The target is the bacterial ribosome assembly RNA-binding protein YhbY.

Target sequence: MSEHTDLSGKQRRHLRSLAYGLKPTVSVGRQGLSQPVLASIQDAYNTAELVKIRLERAWEIDRKEAAAQLADATDSHLIQVLGRTVLLYRPDPDEPAIQLP

Starting minibinder sequence: SPFAEALVLYRKLVPEKERAKLSSKAKVTITIIISGAITVKHAIKDKKEAGKEIVKVIEEEEKKAKKSGLSKKDLDKVLGVGEKLKKKYRKQIQ

Predicted structure:
Amino acid sequence: MSEHTDLSGKQRRHLRSLAYGLKPTVSVGRQGLSQPVLASIQDAYNTAELVKIRLERAWEIDRKEAAAQLADATDSHLIQVLGRTVLLYRPDPDEPAIQLP
Amino acid sequence: SPFAEALVLYRKLVPEKERAKLSSKAKVTITIIISGAITVKHAIKDKKEAGKEIVKVIEEEEKKAKKSGLSKKDLDKVLGVGEKLKKKYRKQIQ
Repeated sequence: MSEHTDLSGKQRRHLRSLAYGLKPTVSVGRQGLSQPVLASIQDAYNTAELVKIRLERAWEIDRKEAAAQLADATDSHLIQVLGRTVLLYRPDPDEPAIQLP
Repeated sequence: SPFAEALVLYRKLVPEKERAKLSSKAKVTITIIISGAITVKHAIKDKKEAGKEIVKVIEEEEKKAKKSGLSKKDLDKVLGVGEKLKKKYRKQIQ
């Protein structure tokens, strides 16, 4: 249920660049998309606009579908799926910290 | 799956017009509440005990929502959804 305006390719590249050195702060394991995972992503957004998520190997759903569901459930832009890493972006609506080109 | 079930119920409880008016934080808070209730529903076999635990989990998430910095309008919607769910599961306790 992501209802954000689409980002341009340039904007997406900028966000991926900013995320390059970030370490995952949320892991999604065998239980899949669960209440604790959603709560962890919500908490991560309290102090950041980019959240990097690691998908553990025991997933039943493929990585792209999992990434899409994560973005939808957290009202986030899906920026990148790279290996088992998912990058989500959700700007502060009033005072965005990340300036997009 | 329990997650897919949660999203379906979320869309029923919060129609698209209402979702467009909610902050991202409020929408995810509602989804967290629903996910919590469904997780307990599937984890506890005894219907009366499940109902008690579901109400408890919803109330715990409502307490967090009250401290989360949501606008009054958004918080009212979150609590309204919580109350609808609690009403449903209180019937199982009887």

All structures and binding effects here are model predictions, and experiments might show something different.

The first mutant carries Thr31→Val in binder helix 3, where the threonine only grazes target Leu38 and Ala73. The replacement seems to help predicted binding a great deal, and the mutant becomes the incumbent. Val31 rests against target Leu38, and binder Leu7 gains contact with target Gln69. Valine keeps threonine's branched shape but has a methyl in place of the hydroxyl, which probably suits this nonpolar patch better.

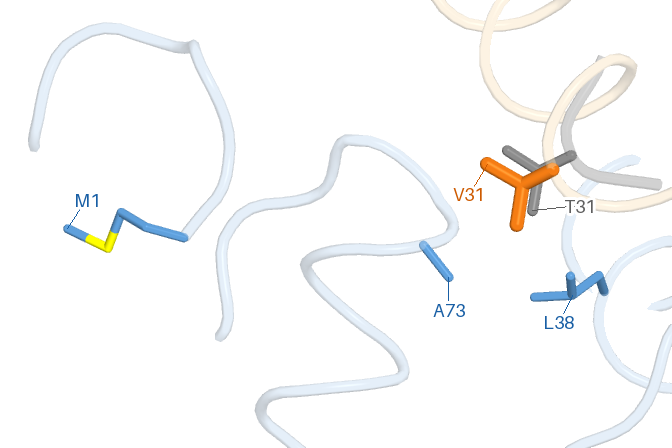
Thr31→Val with target Met1, Leu38 and Ala73, showing the old side chain in gray, the new one in orange and target residues in blue. In every panel, a dashed line is a polar contact in that particular model; the text goes by what most predictions agree on, which may be fewer bonds.

Arg11→Ala and Arg19→Lys change two salt-bridging residues: Arg11 in binder helix 1 pairs with target Asp72, and Arg19 in helix 2 with target Glu3. Predicted affinity turns out much lower, and the incumbent stays. The mutant cannot be placed reliably on the target. Alanine removes a charge whereas lysine keeps one, so position 11 is the likelier cause, though neither replacement is tested alone.

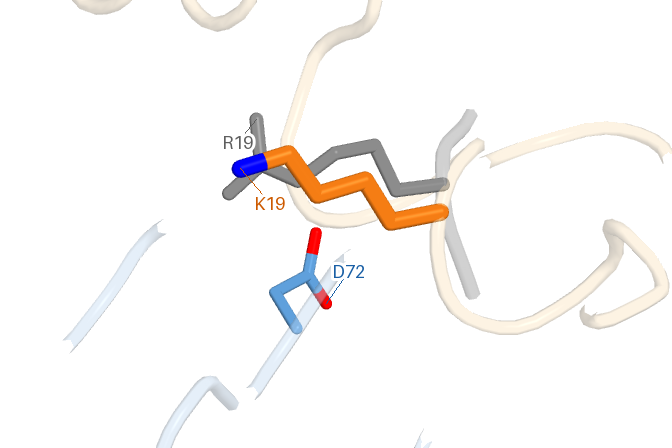
Arg19→Lys with target Asp72, the incumbent overlaid on the mutant's pose.

The next mutant combines Arg11→Asn, at the salt bridge to target Asp72, with Val31→Leu, at the contact with target Leu38. Judged against the incumbent, the pair confers greatly diminished binding in the prediction and is dropped. No dependable bound arrangement emerges. Asparagine is short and neutral, and leucine needs more room than valine, so either could be responsible.

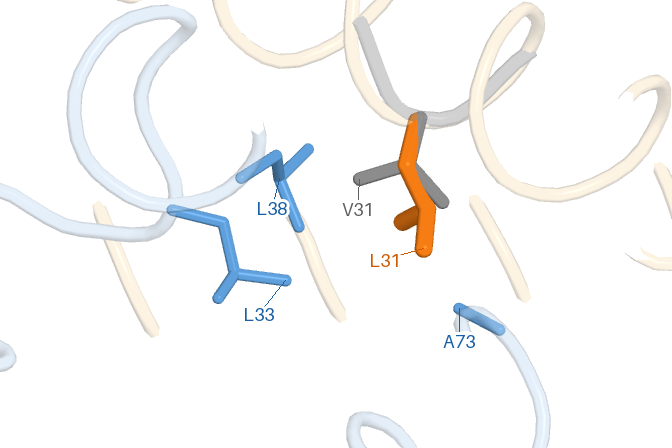
Val31→Leu with target Leu33, Leu38 and Ala73, the incumbent overlaid on the mutant's pose.

Arg11→Lys again changes the partner of target Asp72, this time alongside Val28→Thr, at a helix 3 residue lying against target Gln42 and Thr74. The binder's modelled hold tightens, and both replacements are carried forward. Lys11 keeps the salt bridge. Thr28 preserves valine's contacts and adds hydrogen bonds to target Arg90 and the backbone of target Thr74. Binder Thr29 also picks up a hydrogen bond to target Gln42, and binder Val31 reaches target Ala73. A hydroxyl plausibly pays here because it finds polar partners, but the two replacements cannot be credited separately.

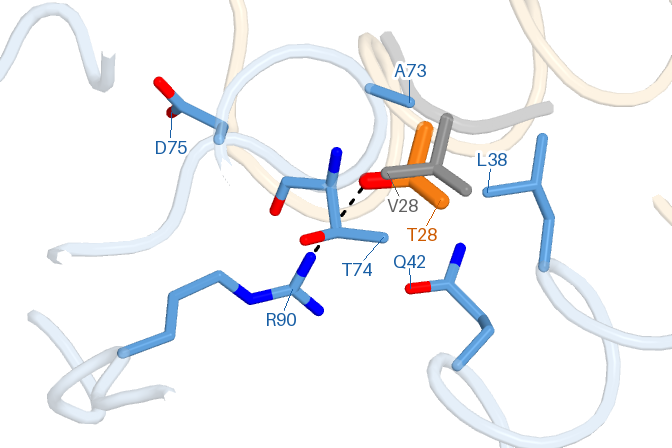
Val28→Thr with target Leu38, Gln42, Ala73, Thr74, Asp75 and Arg90.

Val31→Leu now comes alone, at a valine touching target Leu38 and Ala73. This mutant is predicted to bind far less strongly than the incumbent, so valine stays. Leu31 touches the same residues and binder Ile32 gains target Gln42, but helix 1 suffers: binder Phe3 loses target Gln69, and binder Leu7 loses both Gln69 and Ala73. The larger side chain may act as a wedge that lifts helix 1 off the target.

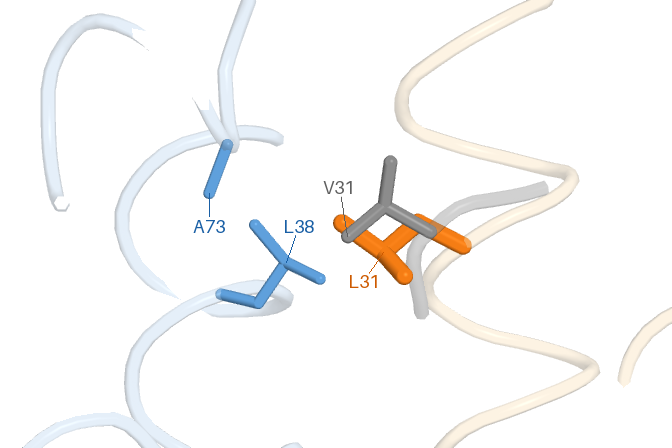
Val31→Leu with target Leu38 and Ala73.

Farther along helix 3 come Ser35→Leu and Thr39→Glu. The serine touches target Gln35, while the threonine has no consistent contact. Together they seem to help predicted binding, and both join the incumbent. Leu35 lies across target Ser34, Gln35 and Leu38. Glu39 meets target Ser34 and Gln35 and hydrogen bonds to the latter's backbone. Leucine probably extends the nonpolar contact, and a carboxylate suits the free backbone NH groups at the start of a target helix, though each replacement's share is unknown.

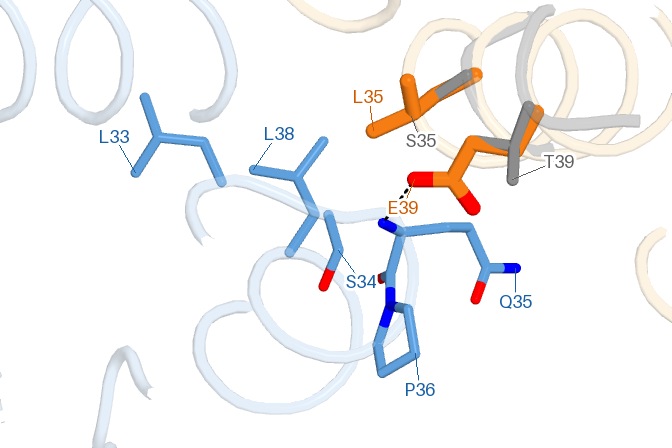
Ser35→Leu and Thr39→Glu with target Leu33, Ser34, Gln35, Pro36 and Leu38.

In helix 1, Ala4→Val alters a residue that just brushes target Gln69, and Lys11→Ile alters the partner of target Asp72. Computed affinity comes out far lower, and neither is kept. The model settles on no trustworthy placement. Isoleucine cannot pair with a carboxylate, which is a plausible cause, although valine's added bulk may contribute.

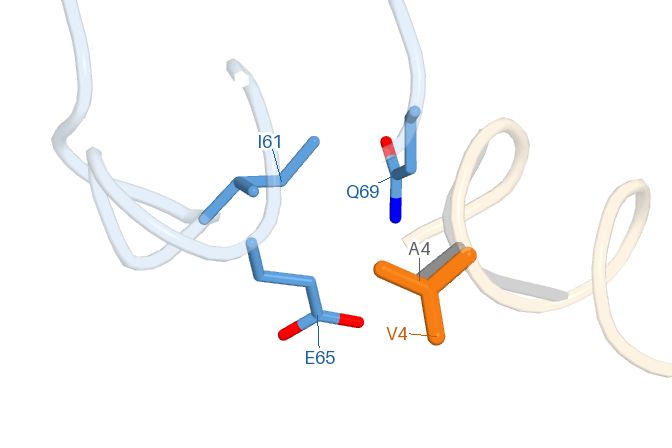
Ala4→Val with target Ile61, Glu65 and Gln69, the incumbent overlaid on the mutant's pose.

Lys25→Ala and Lys27→Ile fall in helix 3, where Lys25 makes a backbone hydrogen bond with target Gln42 and Lys27 forms salt bridges with target Glu3 and Asp75. Relative to the incumbent, predicted binding is sharply diminished, and the pair is set aside. The binder sits differently, with Ile27 against target Leu38 and Gln42 and Ala25 making no lasting contact. Losing the charge at position 27 may remove an anchor that orients the helix.

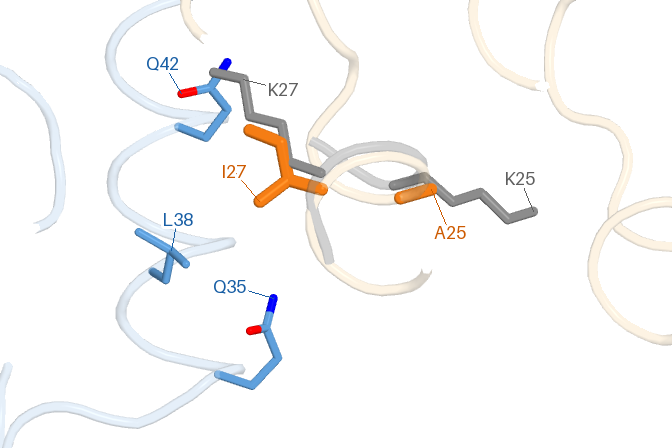
Lys27→Ile and Lys25→Ala with target Gln35, Leu38 and Gln42, the incumbent overlaid on the mutant's pose.

Another mutant joins Lys27→Asn, at the bridges to target Glu3 and Asp75, with Ile32→Gln, at a side chain nestled among target Gln35, Leu38, Ala39 and Gln42. The predicted hold loosens greatly, leaving the incumbent in place. The bound structure is too uncertain to read. The mutant gives up both a charge and a nonpolar side chain, and either loss might be enough.

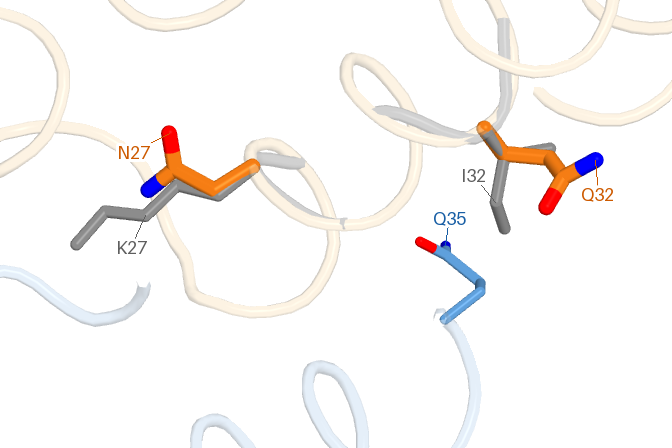
Ile32→Gln and Lys27→Asn with target Gln35, the incumbent overlaid on the mutant's pose.

Phe3→Glu comes with Ile38→Met. Phe3 in helix 1 contacts target Leu33, Leu38, Gln69 and Ala73, while binder Ile38 in helix 3 has no regular target partner. The mutant is expected to bind much less strongly than the incumbent and is discarded. Binder Glu3 retains only target Leu33, and Met38 still finds no partner. Binder Leu35 gains target Leu33, but binder Leu7 and Val31 lose target Gln69 and Leu38, respectively. The likely cause is a charge replacing an aromatic ring on a largely nonpolar surface.

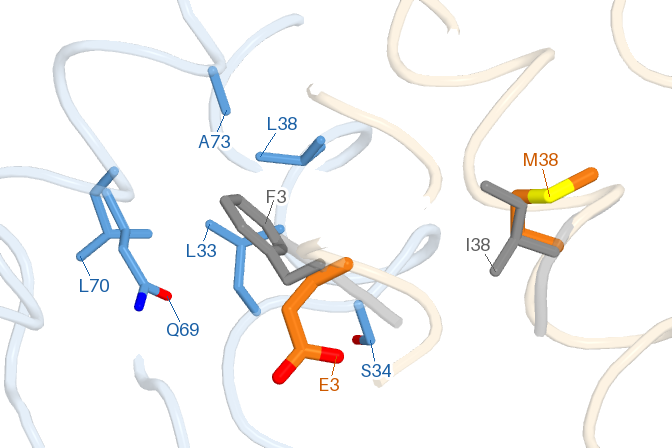
Phe3→Glu and Ile38→Met with target Leu33, Ser34, Leu38, Gln69, Leu70 and Ala73.

Ala4→Leu and Lys11→His revisit the glancing contact with target Gln69 and the salt bridge to target Asp72. They seem to matter little for predicted binding, and the incumbent stays. Leu4 still only skims target Gln69, while His11 hydrogen bonds to target Asp72. This suggests that a well-placed hydrogen bond can stand in for the salt bridge.

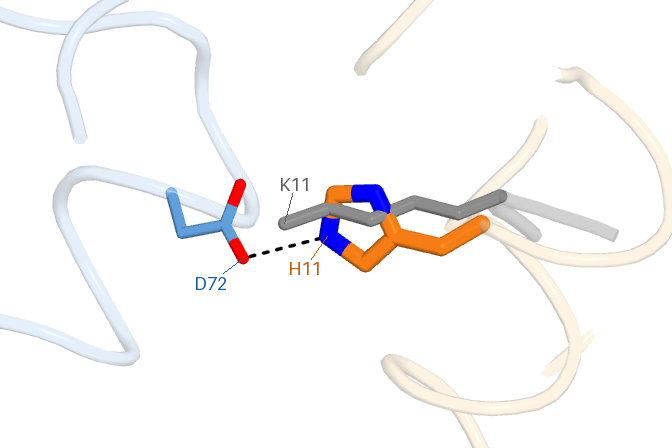
Lys11→His with target Asp72.

Glu61→Leu changes a helix 4 residue that hydrogen bonds to target Gln35. Predicted affinity turns out about the same, and glutamate is retained. Leu61 leans against target Gln35 instead, so either the hydrogen bond is worth little or the new packing makes up for it.

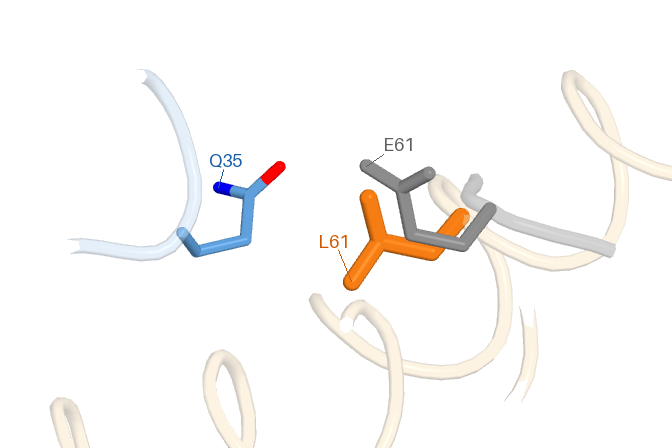
Glu61→Leu with target Gln35.

Lys27→Tyr is a single replacement at the lysine bridging target Glu3 and Asp75. Judged against the incumbent, it confers diminished binding in the model and is not kept. Tyr27 contacts target Met1, Ala73 and Asp75 and hydrogen bonds to the backbone of target Asp72. Binder Phe3 trades target Leu38 for Asp72, binder Leu35 gains target Leu33, and binder Leu7 loses target Gln69 and Ala73. The ring's contacts apparently repay only part of the lost charge pairing and helix 1 packing.

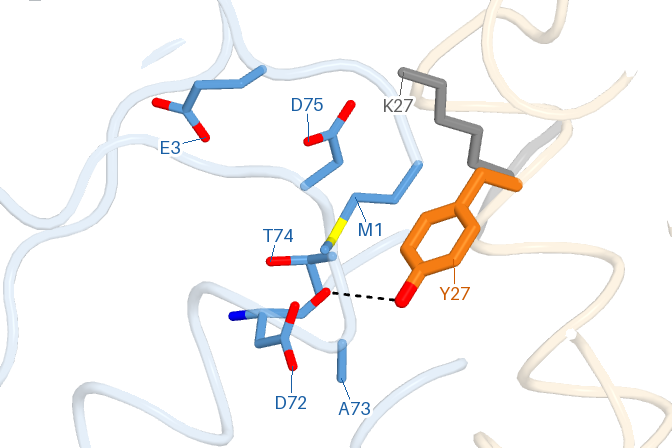
Lys27→Tyr with target Met1, Glu3, Asp72, Ala73, Thr74 and Asp75.

Lys27→Gln changes the same bridging lysine, together with Thr29→Tyr at a hydrogen bond to target Gln42. With these, the computed hold loosens markedly, and the incumbent stands. Gln27 hardly reaches target Asp75, Tyr29 lies against target Gln42 without the hydrogen bond, and binder Thr28 loses its bond to the backbone of target Thr74. A neutral amide seems a poor substitute for lysine here, though the bulky tyrosine may share the blame.

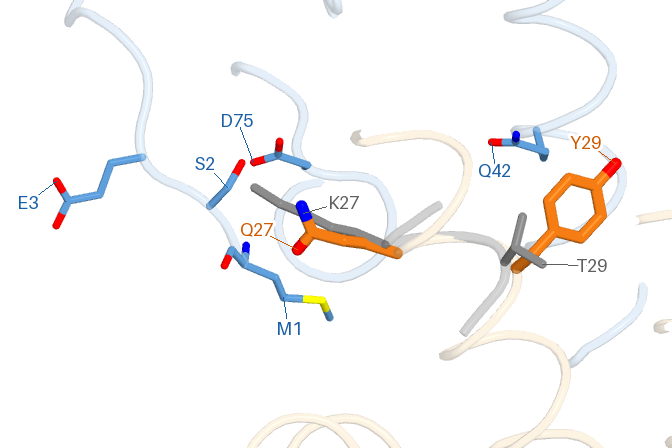
Lys27→Gln and Thr29→Tyr with target Met1, Ser2, Glu3, Gln42 and Asp75.

Lys25→Leu and Thr28→Gln both alter partners of target Gln42, with Thr28 also hydrogen bonding to target Thr74 and Arg90. The mutant is predicted to bind far more weakly than the incumbent and is dropped. Leu25 touches target Gln42 but lacks the backbone hydrogen bond. Gln28 keeps the bond to target Arg90 but switches its backbone partner from target Thr74 to Leu38, and binder Ile32 loses target Ala39. Glutamine may be too long for a site that accommodates valine and threonine, although its effect is not isolated.

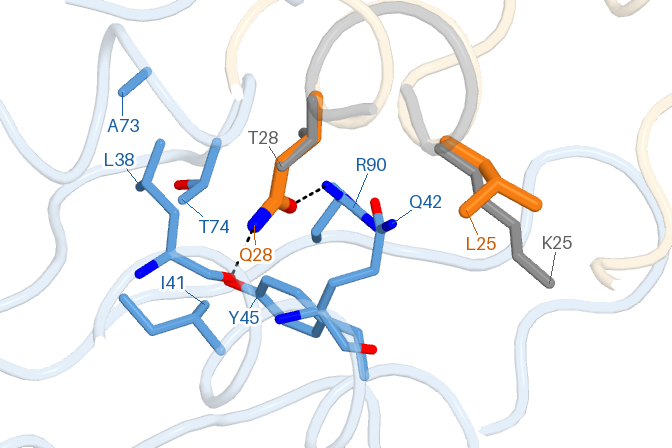
Thr28→Gln and Lys25→Leu with target Leu38, Ile41, Gln42, Tyr45, Ala73, Thr74 and Arg90.

Lys27→Ser, on its own, puts a small polar residue where lysine pairs with target Glu3 and Asp75. It seems to hurt predicted binding severely, so lysine stays. No reliable complex is obtained. Serine presumably offers neither lysine's charge and reach nor tyrosine's partly compensating surface.

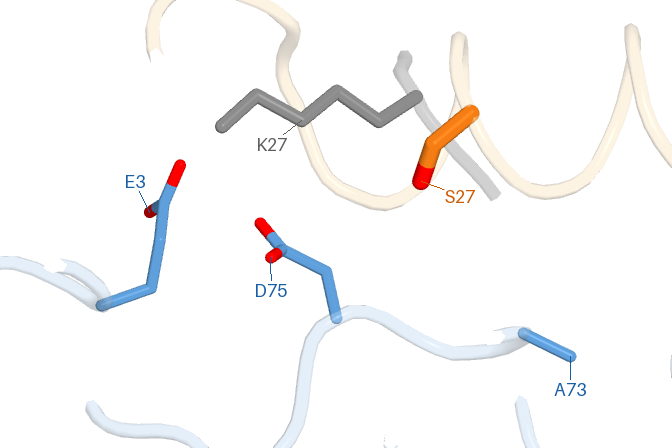
Lys27→Ser with target Glu3, Ala73 and Asp75.

Lys25→Glu and Glu61→Arg reverse two charges, at the backbone hydrogen bond with target Gln42 and the hydrogen bond to target Gln35. Modelled affinity turns out lower, and the incumbent is kept. Glu25 makes only faint contact with target Gln42 and Arg90, and Arg61 rests on target Gln35. Binder Thr28 exchanges its bonds to target Thr74 and Arg90 for one to the backbone of target Ala73, and binder Thr29 loses its bond to target Gln42. Disturbance of this polar network may explain the decline, but the contacts do not show which replacement causes it.

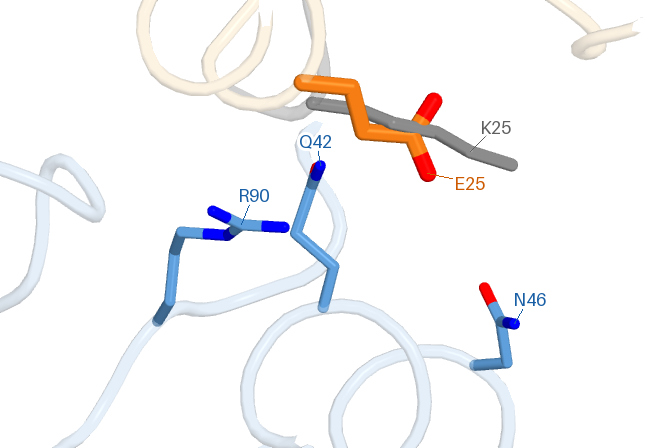
Lys25→Glu with target Gln42, Asn46 and Arg90.

The best design overall carries Arg11→Lys, Val28→Thr, Thr31→Val, Ser35→Leu and Thr39→Glu. It is predicted to bind far better than the starting design, with a confidently modelled interface.

Its sequence: SPFAEALVLYKKLVPEKERAKLSSKAKTTIVIIILGAIEVKHAIKDKKEAGKEIVKVIEEEEKKAKKSGLSKKDLDKVLGVGEKLKKKYRKQIQ

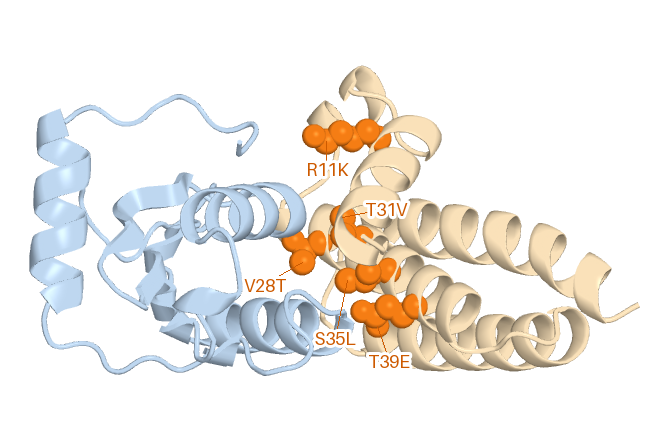
The whole final complex, with the target in pale blue, the binder in pale orange and side chains that differ from the start as orange spheres.

The predictions favor a binder that covers the nonpolar patch around target Leu38 and Ala73 using helices 1 and 3. Binder Phe3, Leu7, Val31, Ile32 and Leu35 supply that cover. Size matters as well as hydrophobicity: at position 31, valine does much better than either the polar threonine or the larger leucine.

Around this patch, they favor matched polar partners. Binder position 27 wants lysine for target Glu3 and Asp75, and position 11 wants a side chain that can reach target Asp72 with a salt bridge or hydrogen bond. A compact threonine suits position 28, beside target Thr74 and Arg90, and glutamate suits position 39, by the backbone of target Gln35, though each arrives with a second replacement. Binder positions 4 and 61 appear to tolerate leucine without gain.

The predictions argue most directly against extra bulk at binder position 31 and loss of the positive charge at 27. On the less certain evidence of paired replacements, they also disfavor polar or charged residues at 3 and 32, long or bulky ones at 28 and 29, short or nonpolar ones at 11, and replacing Lys25.